Nanobody variants against a bacterial EthD domain-containing protein

The target was a bacterial EthD domain-containing protein.

Target sequence: MFKVMSFLTKKDGMDTREFINYYENNHVPLIASIAPVPDGYKRNYIIKDNIQGEVGDYDVITEMTFSNREAYETWVAKMYAPDTGVIEDESRFLDRSKTKPHFIEEYKTDK

Starting nanobody, numbered sequentially along the chain: DVQLVESGGGLVQPGGSLRLSCAASGFIDRIYIMSWFRQAPGKEREFIGAINWSRGSAYYADSEKGRFTISRDNSKNTLYLQMNSLRPEDTAVYYCAALEKDPDTGYIRYSYWGQGTLVTVSS

All structures and binding outcomes here were predicted by computation, not measured.

1. The first design combined A50V+I108G+Y110F. In the binder, CDR2 Ala50 had grazed target Ala77, while in CDR3 Ile108 had touched target Val76 and Tyr110 had lain against Ala77, Tyr80 and Ala81, hydrogen-bonding to the Ala77 backbone. The design ranked better and became the running best. Val50 and binder Ile33 now rested on target Ala77, Gly108 made a backbone hydrogen bond to target Arg96, and Phe110 had no lasting contact. Closer packing around Ala77 may have helped, though no single change could be credited.

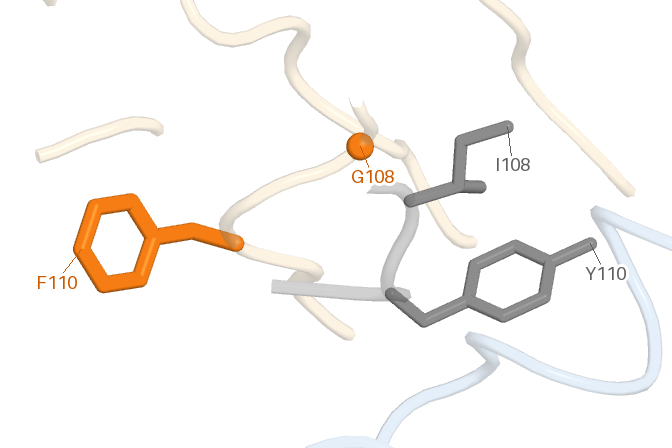
Y110F and I108G, with the old binder laid onto the new pose, old side chains gray and new ones orange; target residues, blue elsewhere, are too distant to appear. These views use one predicted model apiece and draw its polar contacts as dashes; a bond that most other predictions lack is treated as absent in the text.

2. G108Y restored a side chain where glycine had offered only its backbone bond to target Arg96. Predicted binding improved, and the change was kept. Tyr108 retained that bond, covered target Val76 and Tyr80, and hydrogen-bonded to Tyr72. Burying this hydrophobic patch of helix probably supplied the gain.

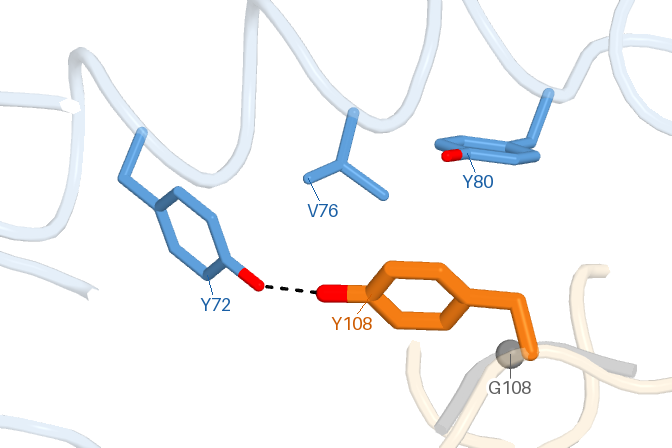
G108Y with target Tyr72, Val76 and Tyr80.

3. S35V replaced a CDR1 serine that had only brushed target Ala77. The design ranked worse and was set aside. Val35 pressed against Ala77 and binder Ala97 reached target Pro82, but binder Trp113 lost target Ala81. The branched side chain may have disturbed the neighbouring framework contacts.

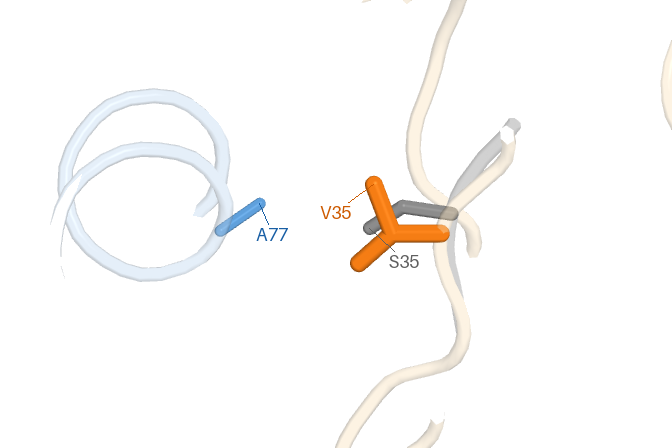
S35V beside target Ala77.

4. R55Q+L99M+S111L altered three contacting residues. Arg55 had formed a salt bridge with target Glu73 while lying against Arg69, Leu99 had touched target Tyr80, and Ser111 had hydrogen-bonded to the Tyr80 backbone and touched Pro82. Predicted binding was greatly reduced, so the running best stood. The binder could not be placed reliably, leaving no contacts to explain the loss.

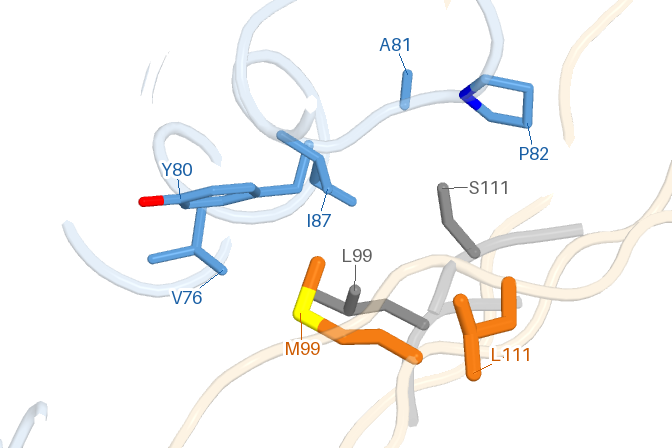
S111L and L99M with target Val76, Tyr80, Ala81, Pro82 and Ile87.

5. R55E+Y107W+R109K reversed the charge facing target Glu73 and changed two CDR3 residues. Tyr107 had hydrogen-bonded to target Tyr80 and Glu90 and touched Arg96, Thr99 and Pro101, while Arg109 had skimmed target Ile87 and Arg96. Predicted binding was essentially unchanged, and nothing was carried forward. Trp107 reached target Ser6 and kept the Glu90 bond, Glu55 lost the salt bridge, and Lys109 stayed peripheral. A gain and a loss may have cancelled.

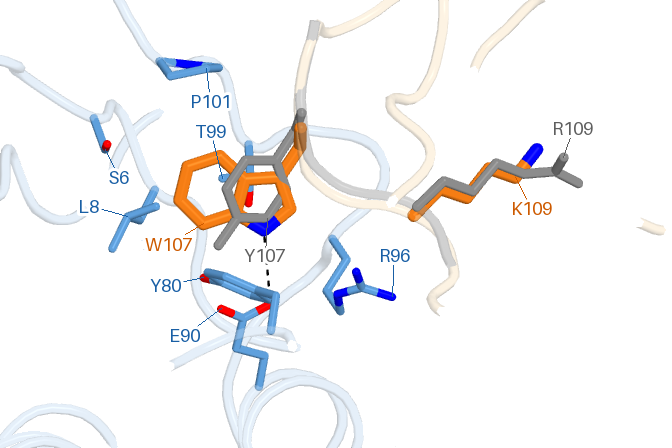
Y107W and R109K with target residues including Ser6, Tyr80, Glu90 and Arg96.

6. Y108W enlarged the ring that contacted target Tyr72, Val76 and Tyr80. The modelled interaction got weaker, and tyrosine stayed. Trp108 held those contacts but lost the backbone bond to target Arg96, and binder Ile33 and Leu99 lost target Val76 and Tyr80, respectively. The larger ring probably crowded its neighbours.

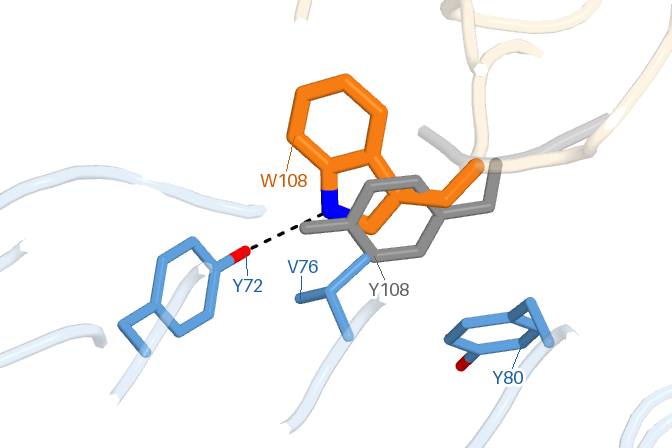
Y108W with target Tyr72, Val76 and Tyr80.

7. I33M+R55Q+S111L changed the isoleucine resting on target Val76 and Ala77, the arginine paired with target Glu73, and the serine bonded to the target's Tyr80 backbone. This design was predicted to bind more weakly and was dropped. Met33 added contact with target Glu73 and Leu111 lay across target Tyr80, Ala81 and Pro82, but the Arg55 salt bridge and Ser111 hydrogen bond were gone. Those losses may have outweighed the new contacts.

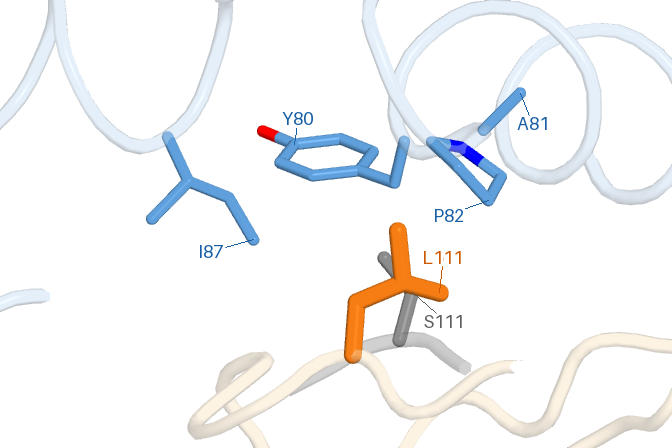
S111L with target Tyr80, Ala81, Pro82 and Ile87.

8. Y32L+V50Y+Y107W spanned all three CDRs. Tyr32 had hydrogen-bonded to target Glu73, Val50 had sat against target Thr74 and Ala77, and Tyr107 had bonded to target Tyr80 and Glu90. The design ranked far worse and was not kept. No dependable pose emerged, so a lost Glu73 bond and crowding at binder position 50 remained only possible causes.

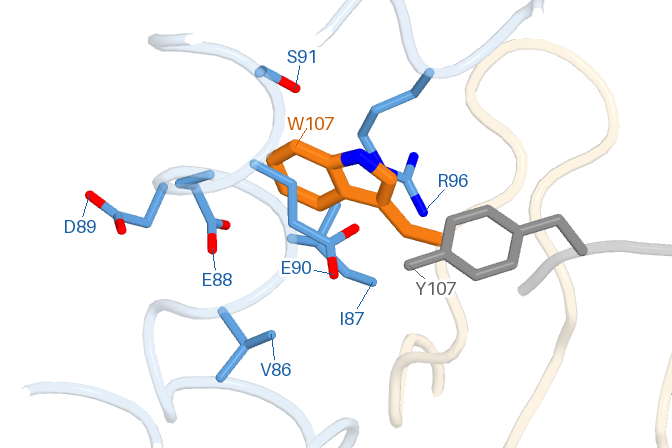
Y107W, with the variant laid onto the earlier design's pose, beside target Val86 through Ser91 and Arg96.

9. V50A+S54R+S57T trimmed the valine on target Thr74 and Ala77 and replaced two CDR2 serines that had no stable contacts. The modelled interaction got much weaker, leaving the running best in place. Thr57 met target Glu70, but Ala50 and Arg54 made no lasting contact, and binder Ile33 and Phe47 lost contacts along the target helix. Losing the valine's support was a plausible cause, although it was not tested alone.

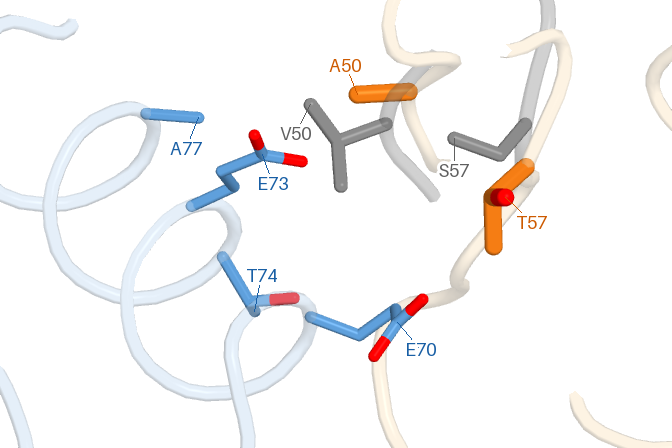
V50A and S57T with target Glu70, Glu73, Thr74 and Ala77.

10. E100L+Y107W+Y108I lay wholly in CDR3. Glu100 had lacked a steady partner, Tyr107 had bonded to target Tyr80 and Glu90, and Tyr108 had contacted target Tyr72, Val76, Tyr80 and Arg96. The design ranked about level with the running best and was not adopted. Trp107 reached target Ser6 and Leu8, Ile108 gave up only the Tyr72 bond, and Leu100 found no partner. Small opposing effects may have balanced.

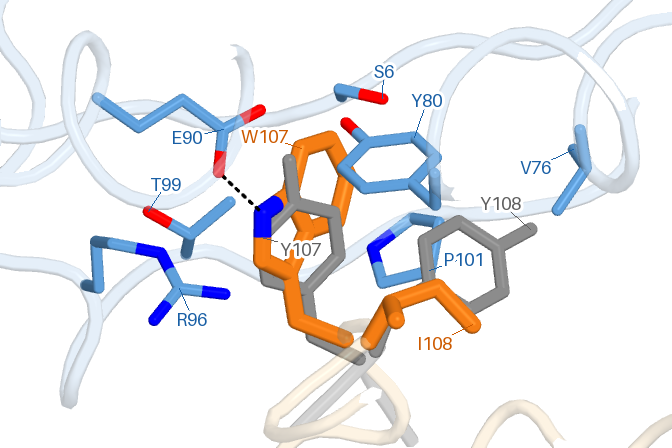
Y107W and Y108I with target residues including Ser6, Val76, Tyr80 and Glu90.

11. Y32R put a positive charge where the CDR1 tyrosine had lain against target Glu73 and hydrogen-bonded to it. The change was expected to reduce affinity sharply and was discarded. Without a trustworthy pose, contacts could not explain the result, but opposite charge was apparently no substitute for the tyrosine's ring and hydroxyl.

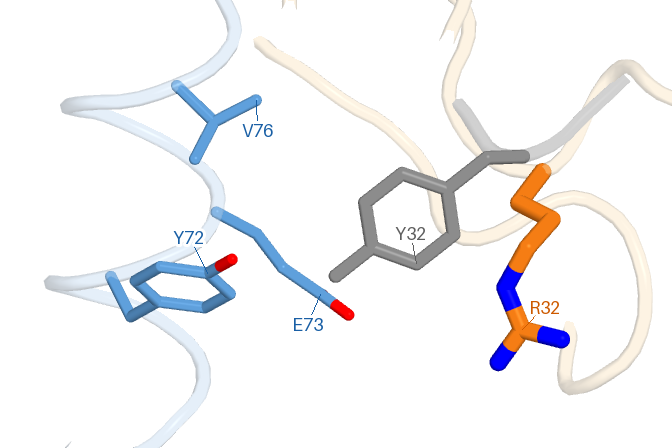
Y32R, with the variant laid onto the earlier design's pose, beside target Tyr72, Glu73 and Val76.

12. Y107W alone replaced the tyrosine that bonded to target Tyr80 and Glu90 and touched Arg96, Thr99 and Pro101. The design was predicted to bind more tightly and became the running best. Trp107 gave up Tyr80 and Arg96, kept the other contacts, and extended to Ser6 and Leu8 on a target strand. The indole probably filled this site more fully while still donating a hydrogen bond to Glu90. Binder Arg109 also gained a backbone bond to target Arg96.

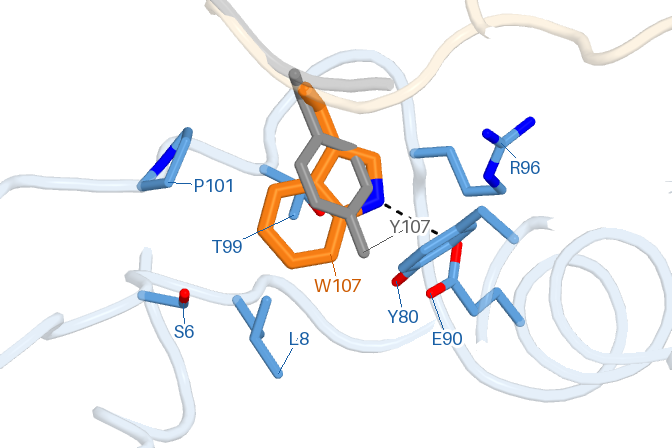
Y107W with target Ser6, Leu8, Tyr80, Glu90, Arg96, Thr99 and Pro101.

13. G106W replaced a CDR3 glycine in faint contact with target Pro101. Predicted binding was reduced, so glycine remained. Trp106 still only grazed Pro101, and although binder Thr105 met target Ser97, binder Arg109 lost its bond to target Arg96. The loop may have needed glycine's flexibility.

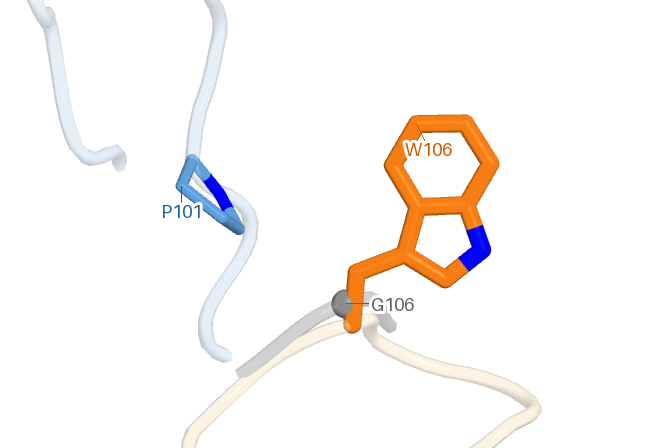
G106W beside target Pro101.

14. Y108I removed the ring that covered target Val76 and Tyr80 and hydrogen-bonded to Tyr72. The modelled interaction stayed about the same, and the running best kept tyrosine. Ile108 preserved the packing and the backbone bond to target Arg96 but not the Tyr72 bond, suggesting that hydrophobic cover mattered more than the hydroxyl.

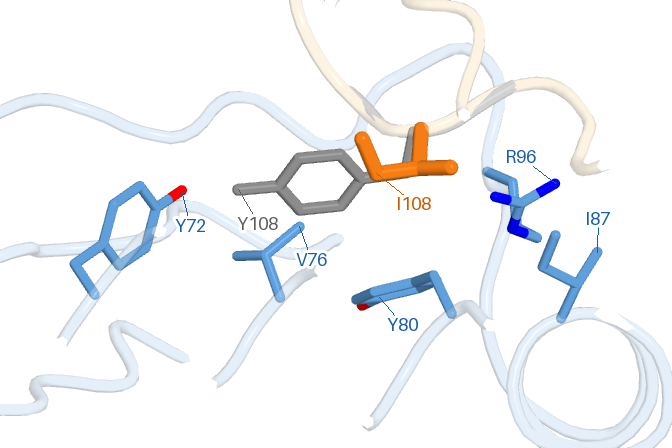
Y108I with target Tyr72, Val76, Tyr80, Ile87 and Arg96.

15. R109K exchanged a residue whose backbone bonded to target Arg96. The design ranked about the same, and arginine was retained. Lys109 made the same bond, as would be expected of a main-chain contact.

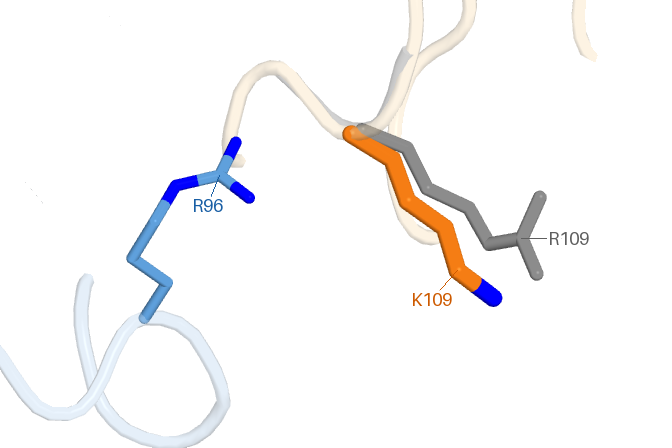
R109K beside target Arg96.

16. S111F replaced the serine that hydrogen-bonded to the target's Tyr80 backbone and touched Pro82. The design was predicted to bind far more weakly and was dropped. Phe111 spread over target Tyr80, Ala81, Pro82 and Ile87 but could not make the hydrogen bond. Binder Trp113 also lost target Ala81 and Asp83, and binder Arg109 lost its Arg96 bond. The ring probably wedged apart a closely fitting region.

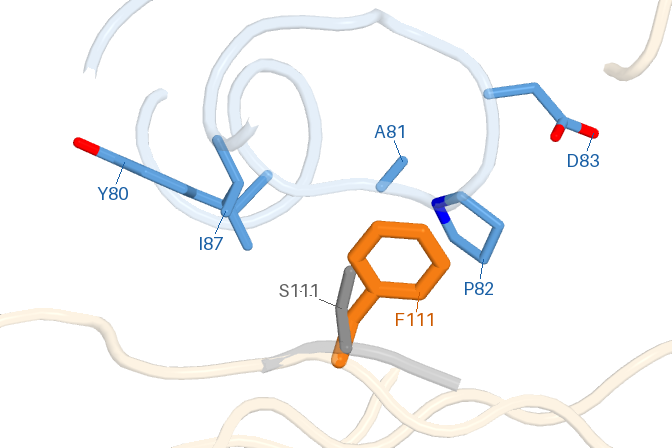
S111F with target Tyr80, Ala81, Pro82, Asp83 and Ile87.

17. F110D put an acid in place of a ring that had only skimmed target Ile87. Predicted binding hardly moved, and phenylalanine stayed. Asp110 was just as marginal, suggesting that this side chain contributed little to the interface.

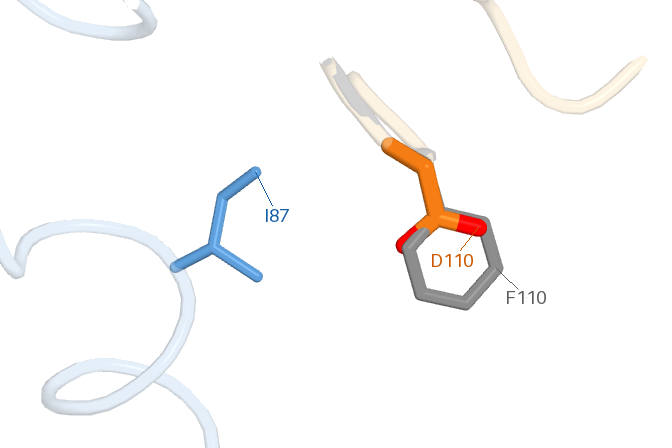
F110D beside target Ile87.

18. N52K replaced the CDR2 asparagine that lay against target Glu73 and hydrogen-bonded to it. The change was expected to reduce affinity and was not kept. Lys52 formed a salt bridge with Glu73 but sat near the like charge of target Arg69. Binder Arg55 lost its own bridge, and binder Tyr32 lost its packing against Glu73. The lysine seemed to displace existing partners rather than add to them.

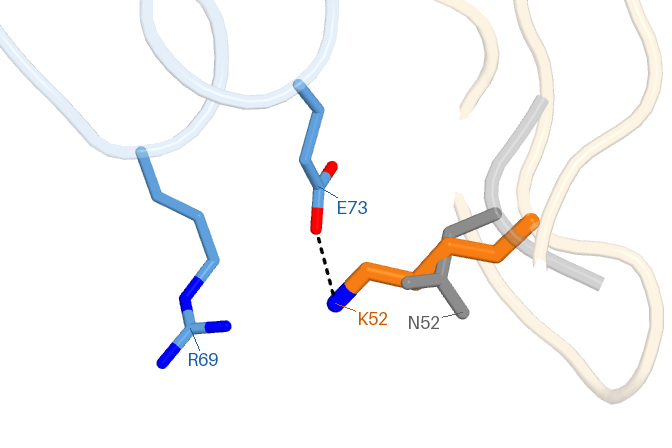
N52K with target Arg69 and Glu73.

The best overall was design 12, which differed from the start by A50V+Y107W+I108Y+Y110F. It ranked far better than the start, and its interface was predicted with moderate confidence.

Final sequence: DVQLVESGGGLVQPGGSLRLSCAASGFIDRIYIMSWFRQAPGKEREFIGVINWSRGSAYYADSEKGRFTISRDNSKNTLYLQMNSLRPEDTAVYYCAALEKDPDTGWYRFSYWGQGTLVTVSS

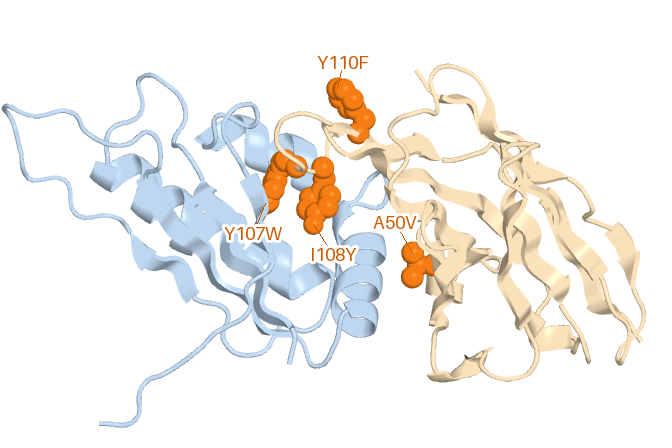
The final complex, with the target pale blue, the binder pale orange and side chains that differ from the start as orange spheres.

In the binder's CDR3, the predictions favored tryptophan at 107, reaching target Ser6 and Leu8 while bonding to Glu90, and tyrosine or isoleucine at 108, covering target Val76 and Tyr80. They favored a small, polar serine at 111 for the target's Tyr80 backbone, with framework Trp113 nearby on target Ala81, Pro82 and Asp83. Target Glu73 was best served by binder Tyr32, Asn52 and Arg55 together, and target Ala77 by a compact hydrophobic residue such as Val50, although positions 50 and 55 were never changed alone. Binder positions 109 and 110 tolerated the single changes tried.

The predictions disfavored extra bulk at binder positions 35, 106 and 111, glycine or tryptophan at 108, and positive charges at 32 or 52 in place of the neutral partners of target Glu73.